The target is a glutathione S-transferase from Chloroflexota, and the sequence used here may represent one domain of the protein.

Target sequence: MGEYRPASLAVEGFIHASLPGQVLGVANRFYAGRQDLLLLWIDPQRLRPTIRYELADGDLFPHLYGALNLEAVLAVVSFQPDADGIFRRLPPGA

Its site combines largely hydrophobic strands with neighboring helices and loops that carry some charged side chains. The binder is a miniprotein of 85 residues.

Starting binder: SRRYRYVDKYGNIRYLTESELYAILRAAAKKEAEEAKEAKKKKGSSSSSSDFKPIYIAAASAPEFYFYNKNGGPYFAAIIPYKLQ

Predicted complex (target, then binder):
Amino acid sequence: MGEYRPASLAVEGFIHASLPGQVLGVANRFYAGRQDLLLLWIDPQRLRPTIRYELADGDLFPHLYGALNLEAVLAVVSFQPDADGIFRRLPPGA
Amino acid sequence: SRRYRYVDKYGNIRYLTESELYAILRAAAKKEAEEAKEAKKKKGSSSSSSDFKPIYIAAASAPEFYFYNKNGGPYFAAIIPYKLQ
């Protein structure tokens, strides 16, 4: 059925996800200034793949060991930086 | 039959079918794969997974309940590079 399988799943064995408090730091670290981003809000209680919290960059991040089943997606939001290219606002999912 | 809430860059809300959401995510996966290839060429090194990651991040400006379910567990987020054609 419908699922999301990014290249990272094939290459690394898992999909990278974030807790809400981790989103802006990662956007600014890896995607500063980009205007072509979407943010998916995901309900982990609906996820079918195994979730493992693993250390990366000094923090524990949720990794999804398997494809993202679409039933777990709560919302899709355009994710835009401020005019200076810095992400400061986390758009709500609901 | 299921409707997925989509909010565009202007704040407009519309609802997608599962088929439409799947098409968006399939295109995003293709884009991610293309960007990973370009990043690999530029660096010439295989040591960095950070060039390849979809994204993780911090600091909500909204009330806590927008980001946590009623049992206190957080929702997750995935940042997906996507360019509409």

All structures here are predicted, and every effect on binding is a judgment drawn from a model's rating of the interface, with nothing measured. Each step applies one or more swaps to the reference, the best design so far, which is initially the starting binder.

## Step 1: Binder position 35

E35->A is computed to be neutral. The glutamate forms a salt bridge with target R34 but also lies near the like charge of target D36, while alanine makes no steady contact. Losing an attraction and a repulsion together may roughly cancel. The reference is unchanged.

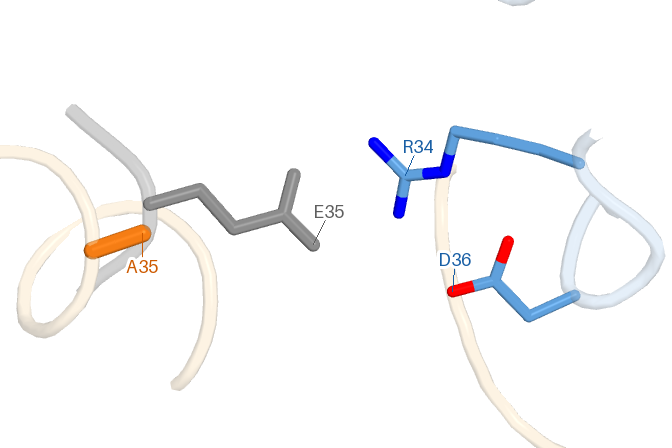
E35->A beside target R34 and D36, with the old side chain gray, the new one orange and target residues blue. The close-ups each come from a single predicted structure, whose polar contacts are dashed; the description keeps to bonds found in a majority of the models.

## Step 2: Binder positions 53, 69 and 76

K53->I, N69->S and F76->L together leave the score about level. The new loop residues I53 and S69 only graze the target. On the binder's third strand, F76 fills a broad patch including target L19, P44, I51, Y53 and P62. Leucine keeps just the packing on P44 and the backbone hydrogen bond to target I42. None of the three is retained.

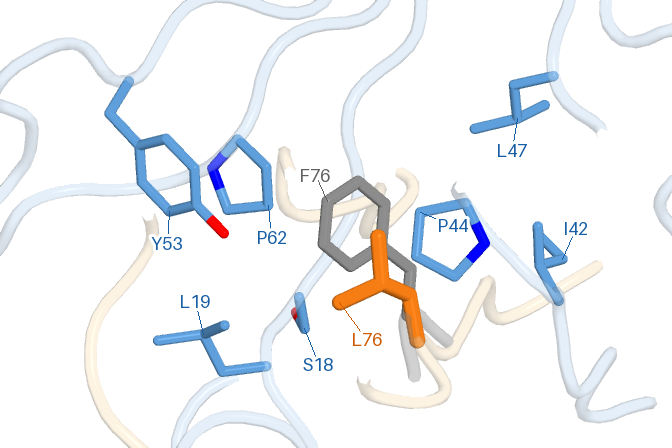
F76->L among target L19, I42, P44, Y53 and P62.

## Step 3: Binder position 7

V7->L is predicted to make little difference to binding. This first-strand residue pairs through its backbone with target V76 and S78 and packs against target V77. Leucine preserves all of that and reaches target P92, to no evident advantage, so valine stays.

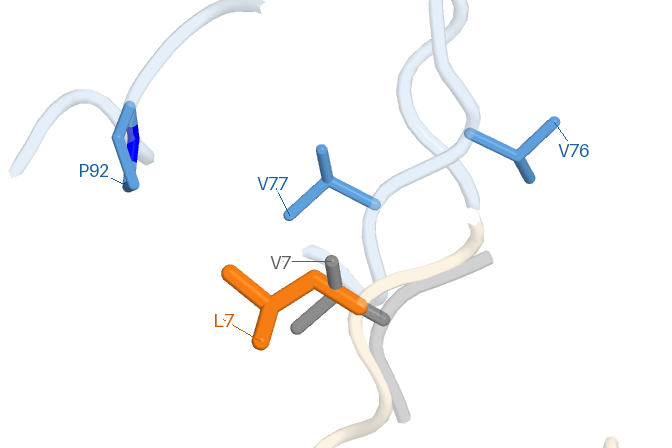
V7->L near target V76, V77 and P92.

## Step 4: Binder position 7 again

V7->F is also computed to be neutral, and is set aside. The ring extends to target P92 and G93, and the backbone bonds persist. With three hydrophobic side chains faring alike, strand pairing probably matters more here than size.

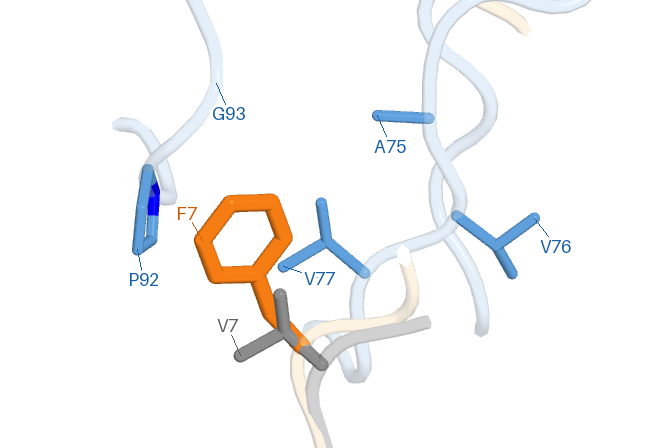
V7->F alongside target V76, V77, P92 and G93.

## Step 5: Binder positions 55 and 75

Combining I55->Q with Y75->D produces no clear change in the score. In the binder's loops, Q55 brushes target E12, and position 75 trades packing on target P44 for packing on target L74, bringing a negative charge near target D43. The pose shifts, which may help accommodate that charge. The reference stands.

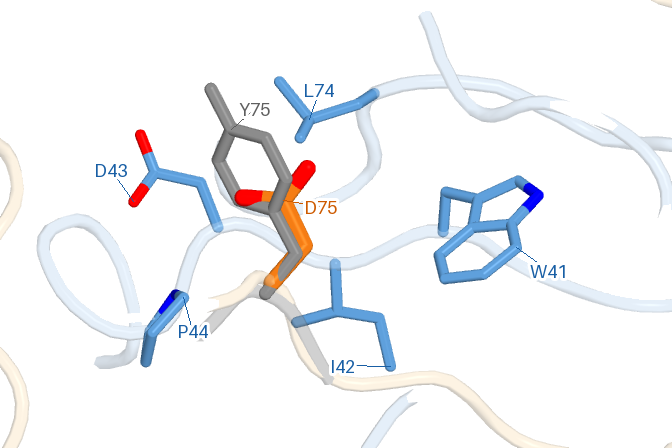
Y75->D near target D43, P44 and L74.

## Step 6: Binder positions 4, 29 and 53

Y4->I, A29->K and K53->L are jointly predicted to leave binding much as it is. Binder Y4, on the first strand, packs on target L70 and V73 and hydrogen-bonds to the L70 backbone. Isoleucine rests on target A75 instead, in a shifted pose. From the binder's helix, K29 lies along target R5 and P6 and bonds to the R5 backbone, while L53 makes no lasting contact. Gains may offset losses, and the swaps are dropped.

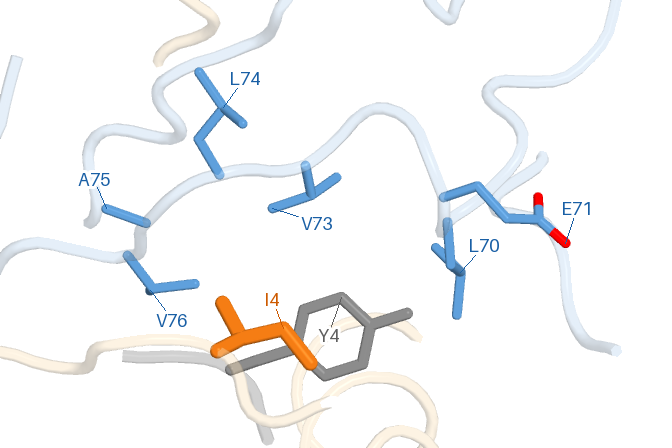
Y4->I beside target L70, V73 and A75.

## Step 7: Binder positions 8, 25 and 29

The set D8->V, L25->Y and A29->F is computed to be unfavorable and is discarded. No reliable pose emerges, so the new contacts are unknown. In the reference, strand residue D8 skims target S78, and on the helix L25 packs against target Y4 and L40 while A29 lies lightly against target Y4, R5 and P6. Two aromatic rings could crowd this helix face, but the step cannot single out a cause.

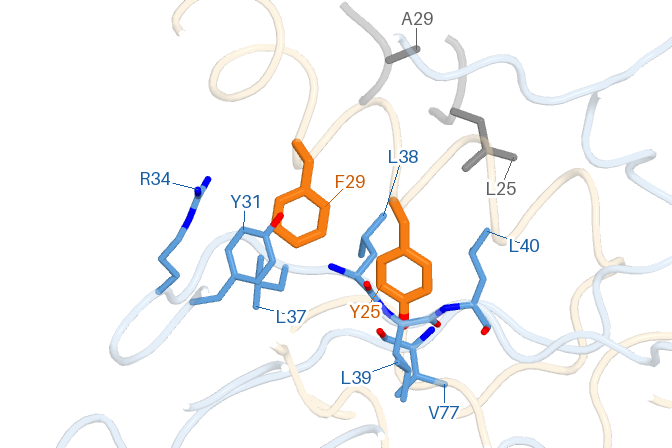
L25->Y and A29->F, laid onto the earlier design's pose, with target Y31, L38 and L40 among the residues drawn.

## Step 8: Binder positions 52, 67 and 77

F52->S, F67->T and A77->P together are predicted to boost binding, and the variant becomes the reference. The two loop swaps give up packing on target V11, E12 and P20. In the third strand, A77 packs on target L39 and W41. Proline adds target L19, P20 and V23, though a backbone bond to target S18 drops out as the pose shifts. Its compact ring plausibly fills this hydrophobic recess better, but the credit belongs to the group.

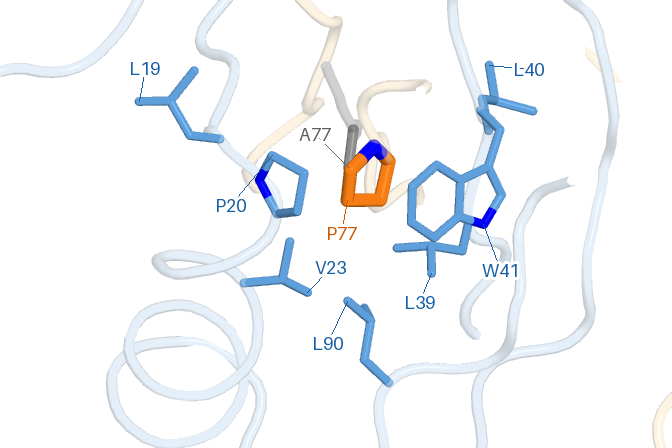
A77->P among target L19, P20, V23, L39 and W41.

## Step 9: Binder position 53

K53->A is neither superior nor inferior by the score. The lysine scarcely meets target V11 and E12, and alanine settles on target F30 in a shifted pose. This loop position seems to contribute little either way, and lysine remains.

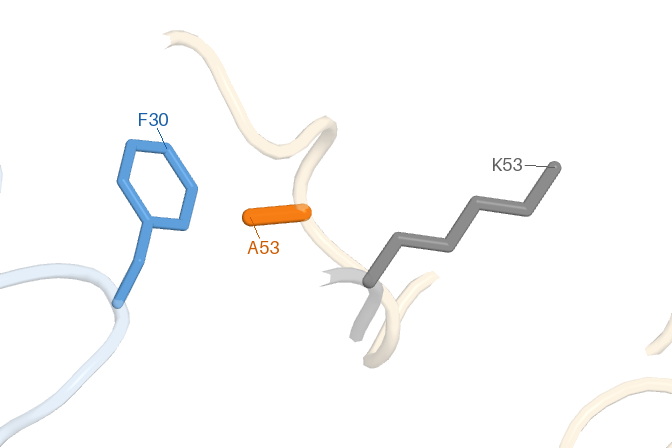
K53->A near target F30, with the old binder laid onto the new pose.

## Step 10: Binder positions 6, 18, 58 and 66

Y6->F, E18->R, A58->P and Y66->Q yield a design that is superior by the score, and all are carried forward. F6 packs on target L38 and V76 as the tyrosine does, and loop positions 58 and 66 have no steady contact before or after. On the helix, E18 sits near the like charge of target E71. Arginine turns that repulsion into a salt bridge, packs on target L70 and bonds to the backbone of target G2. The charge reversal is the likeliest explanation, although it is not tested alone.

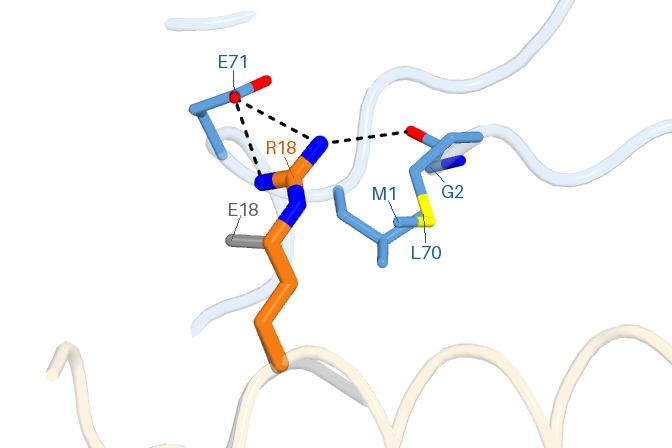
E18->R with target M1, G2, L70 and E71.

## Step 11: Binder position 29

A29->F alone is predicted to diminish binding sharply, so alanine stays. The methyl group packs against target Y4, whereas phenylalanine leaves the model without a dependable pose. Since lysine is tolerated in step 6, the difficulty is probably a broad, rigid ring that cannot bend out of the way. This swap may also account for step 7.

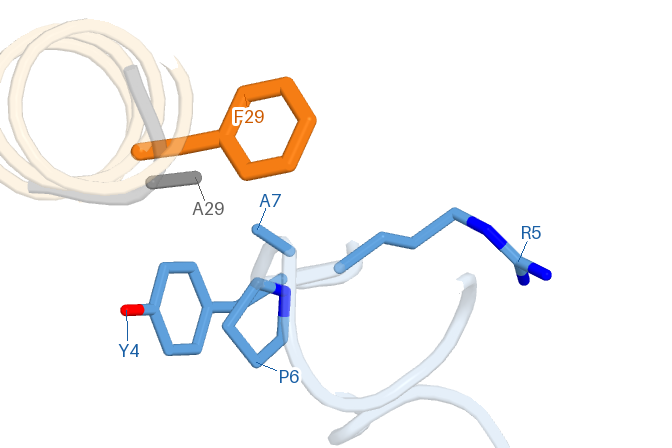
A29->F beside target Y4, R5, P6 and A7.

## Step 12: Binder position 5

R5->G is computed to be strongly unfavorable and is rejected. Glycine keeps the backbone bond to target V76 but loses the arginine's packing on target A75, and several binder loop contacts elsewhere disappear. Glycine is flexible and forms strands poorly, so it may loosen the first strand as well as remove a useful side chain.

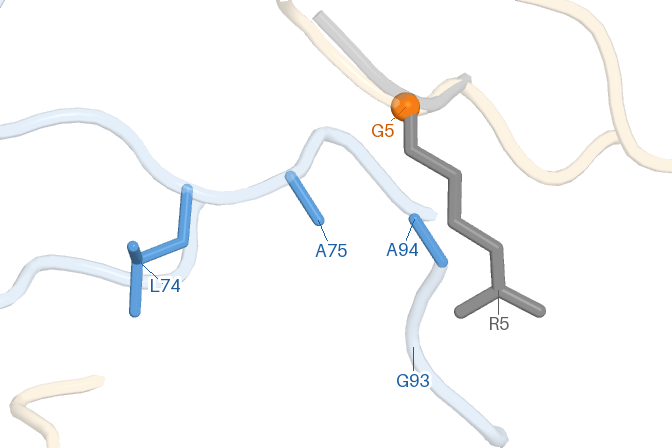
R5->G near target L74, A75, G93 and A94.

## Step 13: Binder positions 9 and 31

With K9->R and K31->H, predicted binding hardly moves. Either basic residue at loop position 9 packs on target Q80. On the helix, K31 forms a salt bridge with target D36 while lying near the like charge of target R34, and histidine makes only glancing contact with both. As in step 1, opposing effects may cancel. Both lysines are kept.

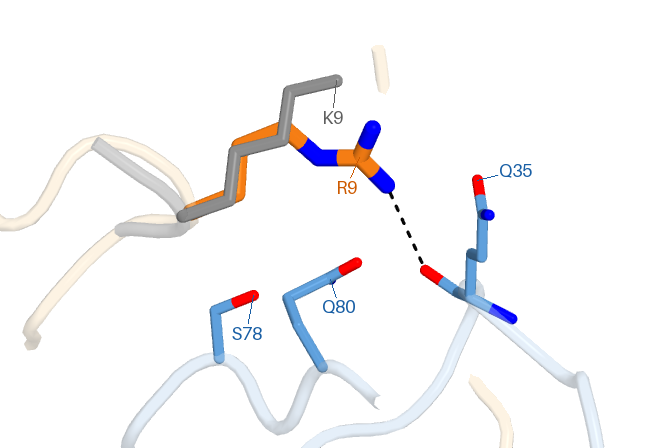
K9->R near target Q35, S78 and Q80.

## Step 14: Binder position 76

F76->I comes out about even by the score and is not adopted. Isoleucine holds the backbone bond to target I42 and the packing on target P44, but gives up target L19, I51, Y53 and P62. The ring's wide reach is apparently dispensable.

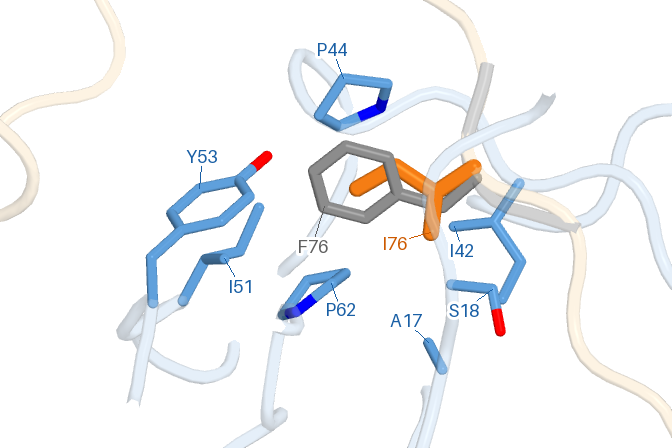
F76->I among target I42, P44, I51, Y53 and P62.

## Step 15: Binder position 72

G72->H has no appreciable computed effect. The loop glycine just brushes target Q45. Histidine packs on target P20, but binder P74 loses its own contact there, and binder N69 loses a hydrogen bond to Q45. This looks like an even exchange, and glycine remains.

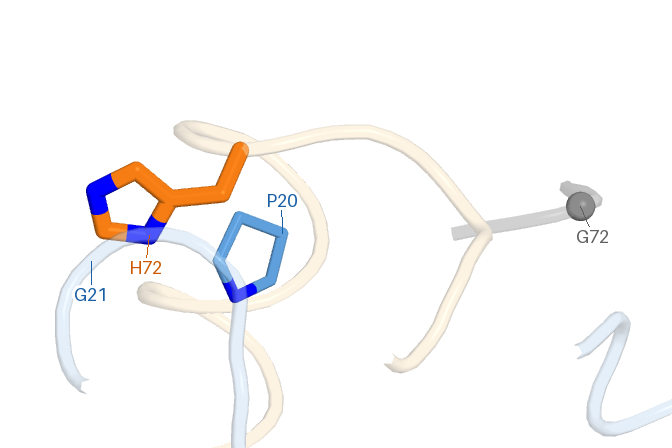
G72->H near target P20 and G21, with the old binder laid onto the new pose.

## Step 16: Binder position 76 again

F76->L, now on its own, is predicted to boost binding and enters the reference. Leucine keeps the backbone bond to target I42 and packs on target P44 and P62, the second of which isoleucine misses. It touches less than phenylalanine, so the contacts alone do not explain the gain. Its neutral showing in step 2 involves different companion swaps and an earlier reference, which suggests that context matters.

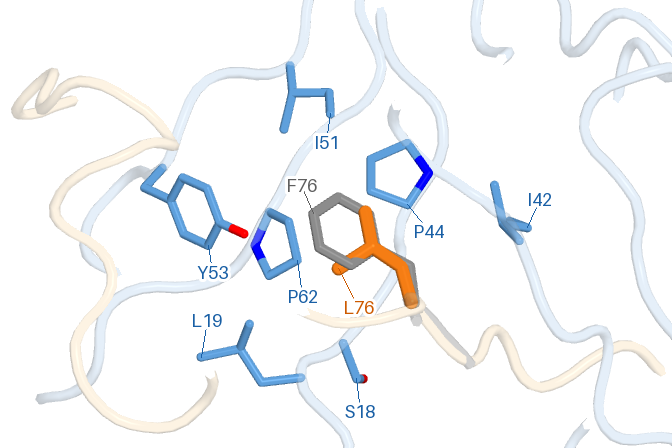
F76->L among target I42, P44, I51, Y53 and P62.

## Step 17: Binder positions 33 and 76

The pair A33->V and L76->I is inferior by the score, and the reference holds. On the helix, valine turns a faint contact with target A7 into packing, while isoleucine at 76 loses target P62. Steps 14 and 16 also point to leucine over isoleucine, perhaps because it branches farther from the backbone, but V33 may share the responsibility.

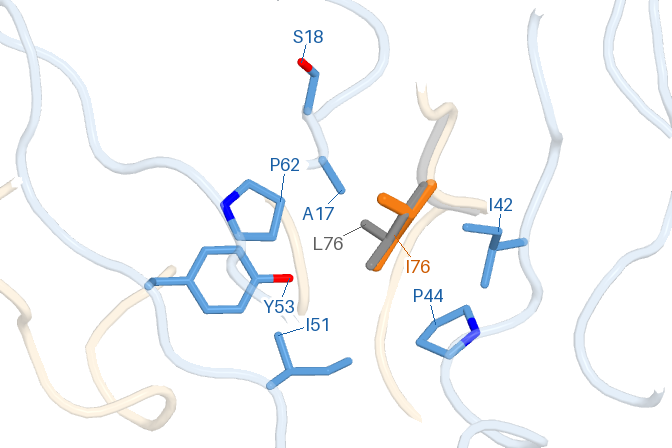
L76->I beside target I42, P44 and P62.

## Step 18: Binder position 78

A78->V is computed to be favorable and is carried forward. Both residues pack on target A17 and pair through the backbone with target L40, so the partners do not reveal the reason. Valine may fill the space more snugly, and its preference for strand geometry may steady the third strand.

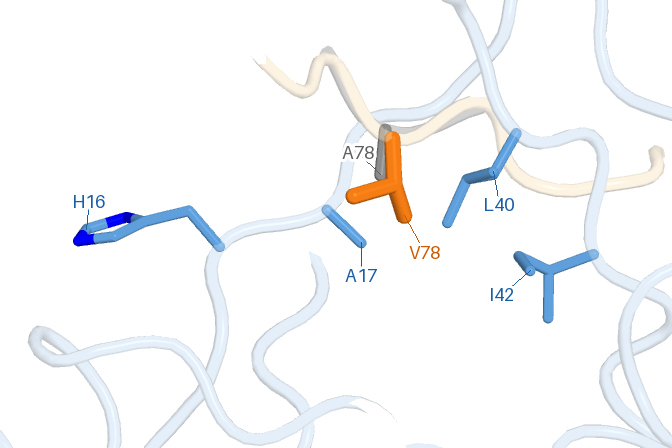
A78->V near target H16, A17, L40 and I42.

## Step 19: Binder positions 57 and 73

Together, I57->G and G73->V are predicted to boost binding, and both join the reference. Position 57 gives up its packing on target L60, while position 73 goes from no steady contact to packing on target P44 and Q45. Binder F65 also gains target L90 and P92, and binder T67 gains target P20. The loop may be seated better, though the two contributions cannot be separated.

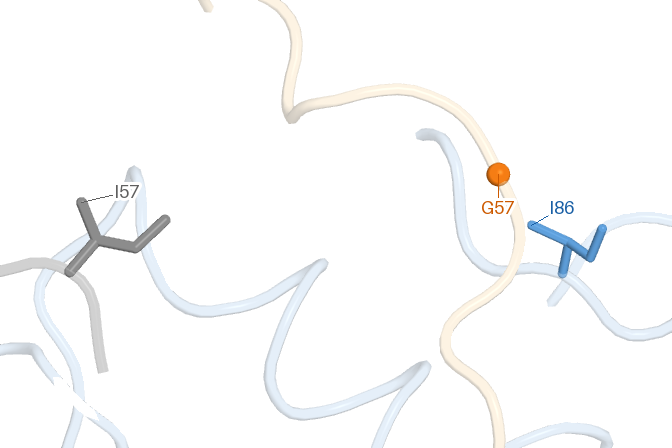
I57->G near target I86, with the old binder laid onto the new pose.

## The resulting design

The best design overall is the one from step 19, far superior to the start by the score and with a confidently predicted interface. It carries Y6->F, E18->R, F52->S, I57->G, A58->P, Y66->Q, F67->T, G73->V, F76->L, A77->P and A78->V.

Final binder: SRRYRFVDKYGNIRYLTRSELYAILRAAAKKEAEEAKEAKKKKGSSSSSSDSKPIYGPAASAPEFQTYNKNGVPYLPVIIPYKLQ

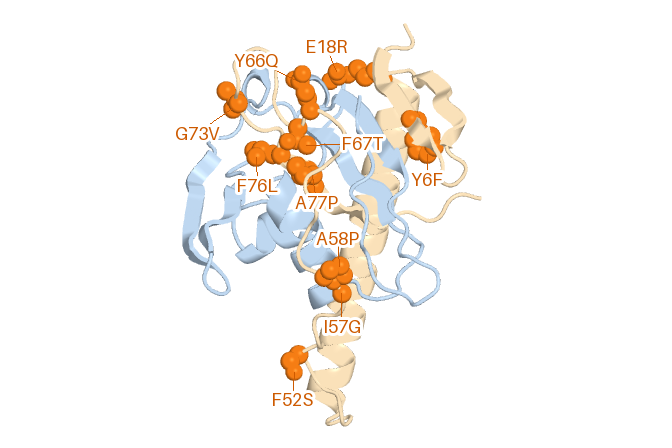
The whole final complex, with the target pale blue, the binder pale orange and side chains that differ from the start as orange spheres.

## What this target wants

The predictions favor a binder that pairs backbones with the target in two places. Binder positions 5 and 7 run along target V76 and S78, with arginine preferred to glycine at 5 and hydrophobic residues of various sizes accepted at 7. Binder positions 76 to 82 follow target I42, L40, L38 and D36. Here the favored side chains are nonpolar and moderate in size: leucine at 76, valine at 78 and, as part of a group of swaps, proline at 77, which regains the bond to target S18 in the final model. Binder I79 and I80, never varied, extend this packing.

On the binder's helix, the favored design places leucines at 21 and 25 against target L70, alanine at 29 against target Y4, and a positive charge at 18 opposite target E71. In the loop, it sets a valine at 73 on target P44 and Q45. The salt bridges from binder 31 and 35, each next to a like charge, appear optional.

The predictions argue most strongly against phenylalanine at binder position 29 and glycine at 5, and more tentatively against isoleucine in place of leucine at 76. Extra contacts alone do not ensure a gain, and shape, charge and support for the paired strands appear to be better guides.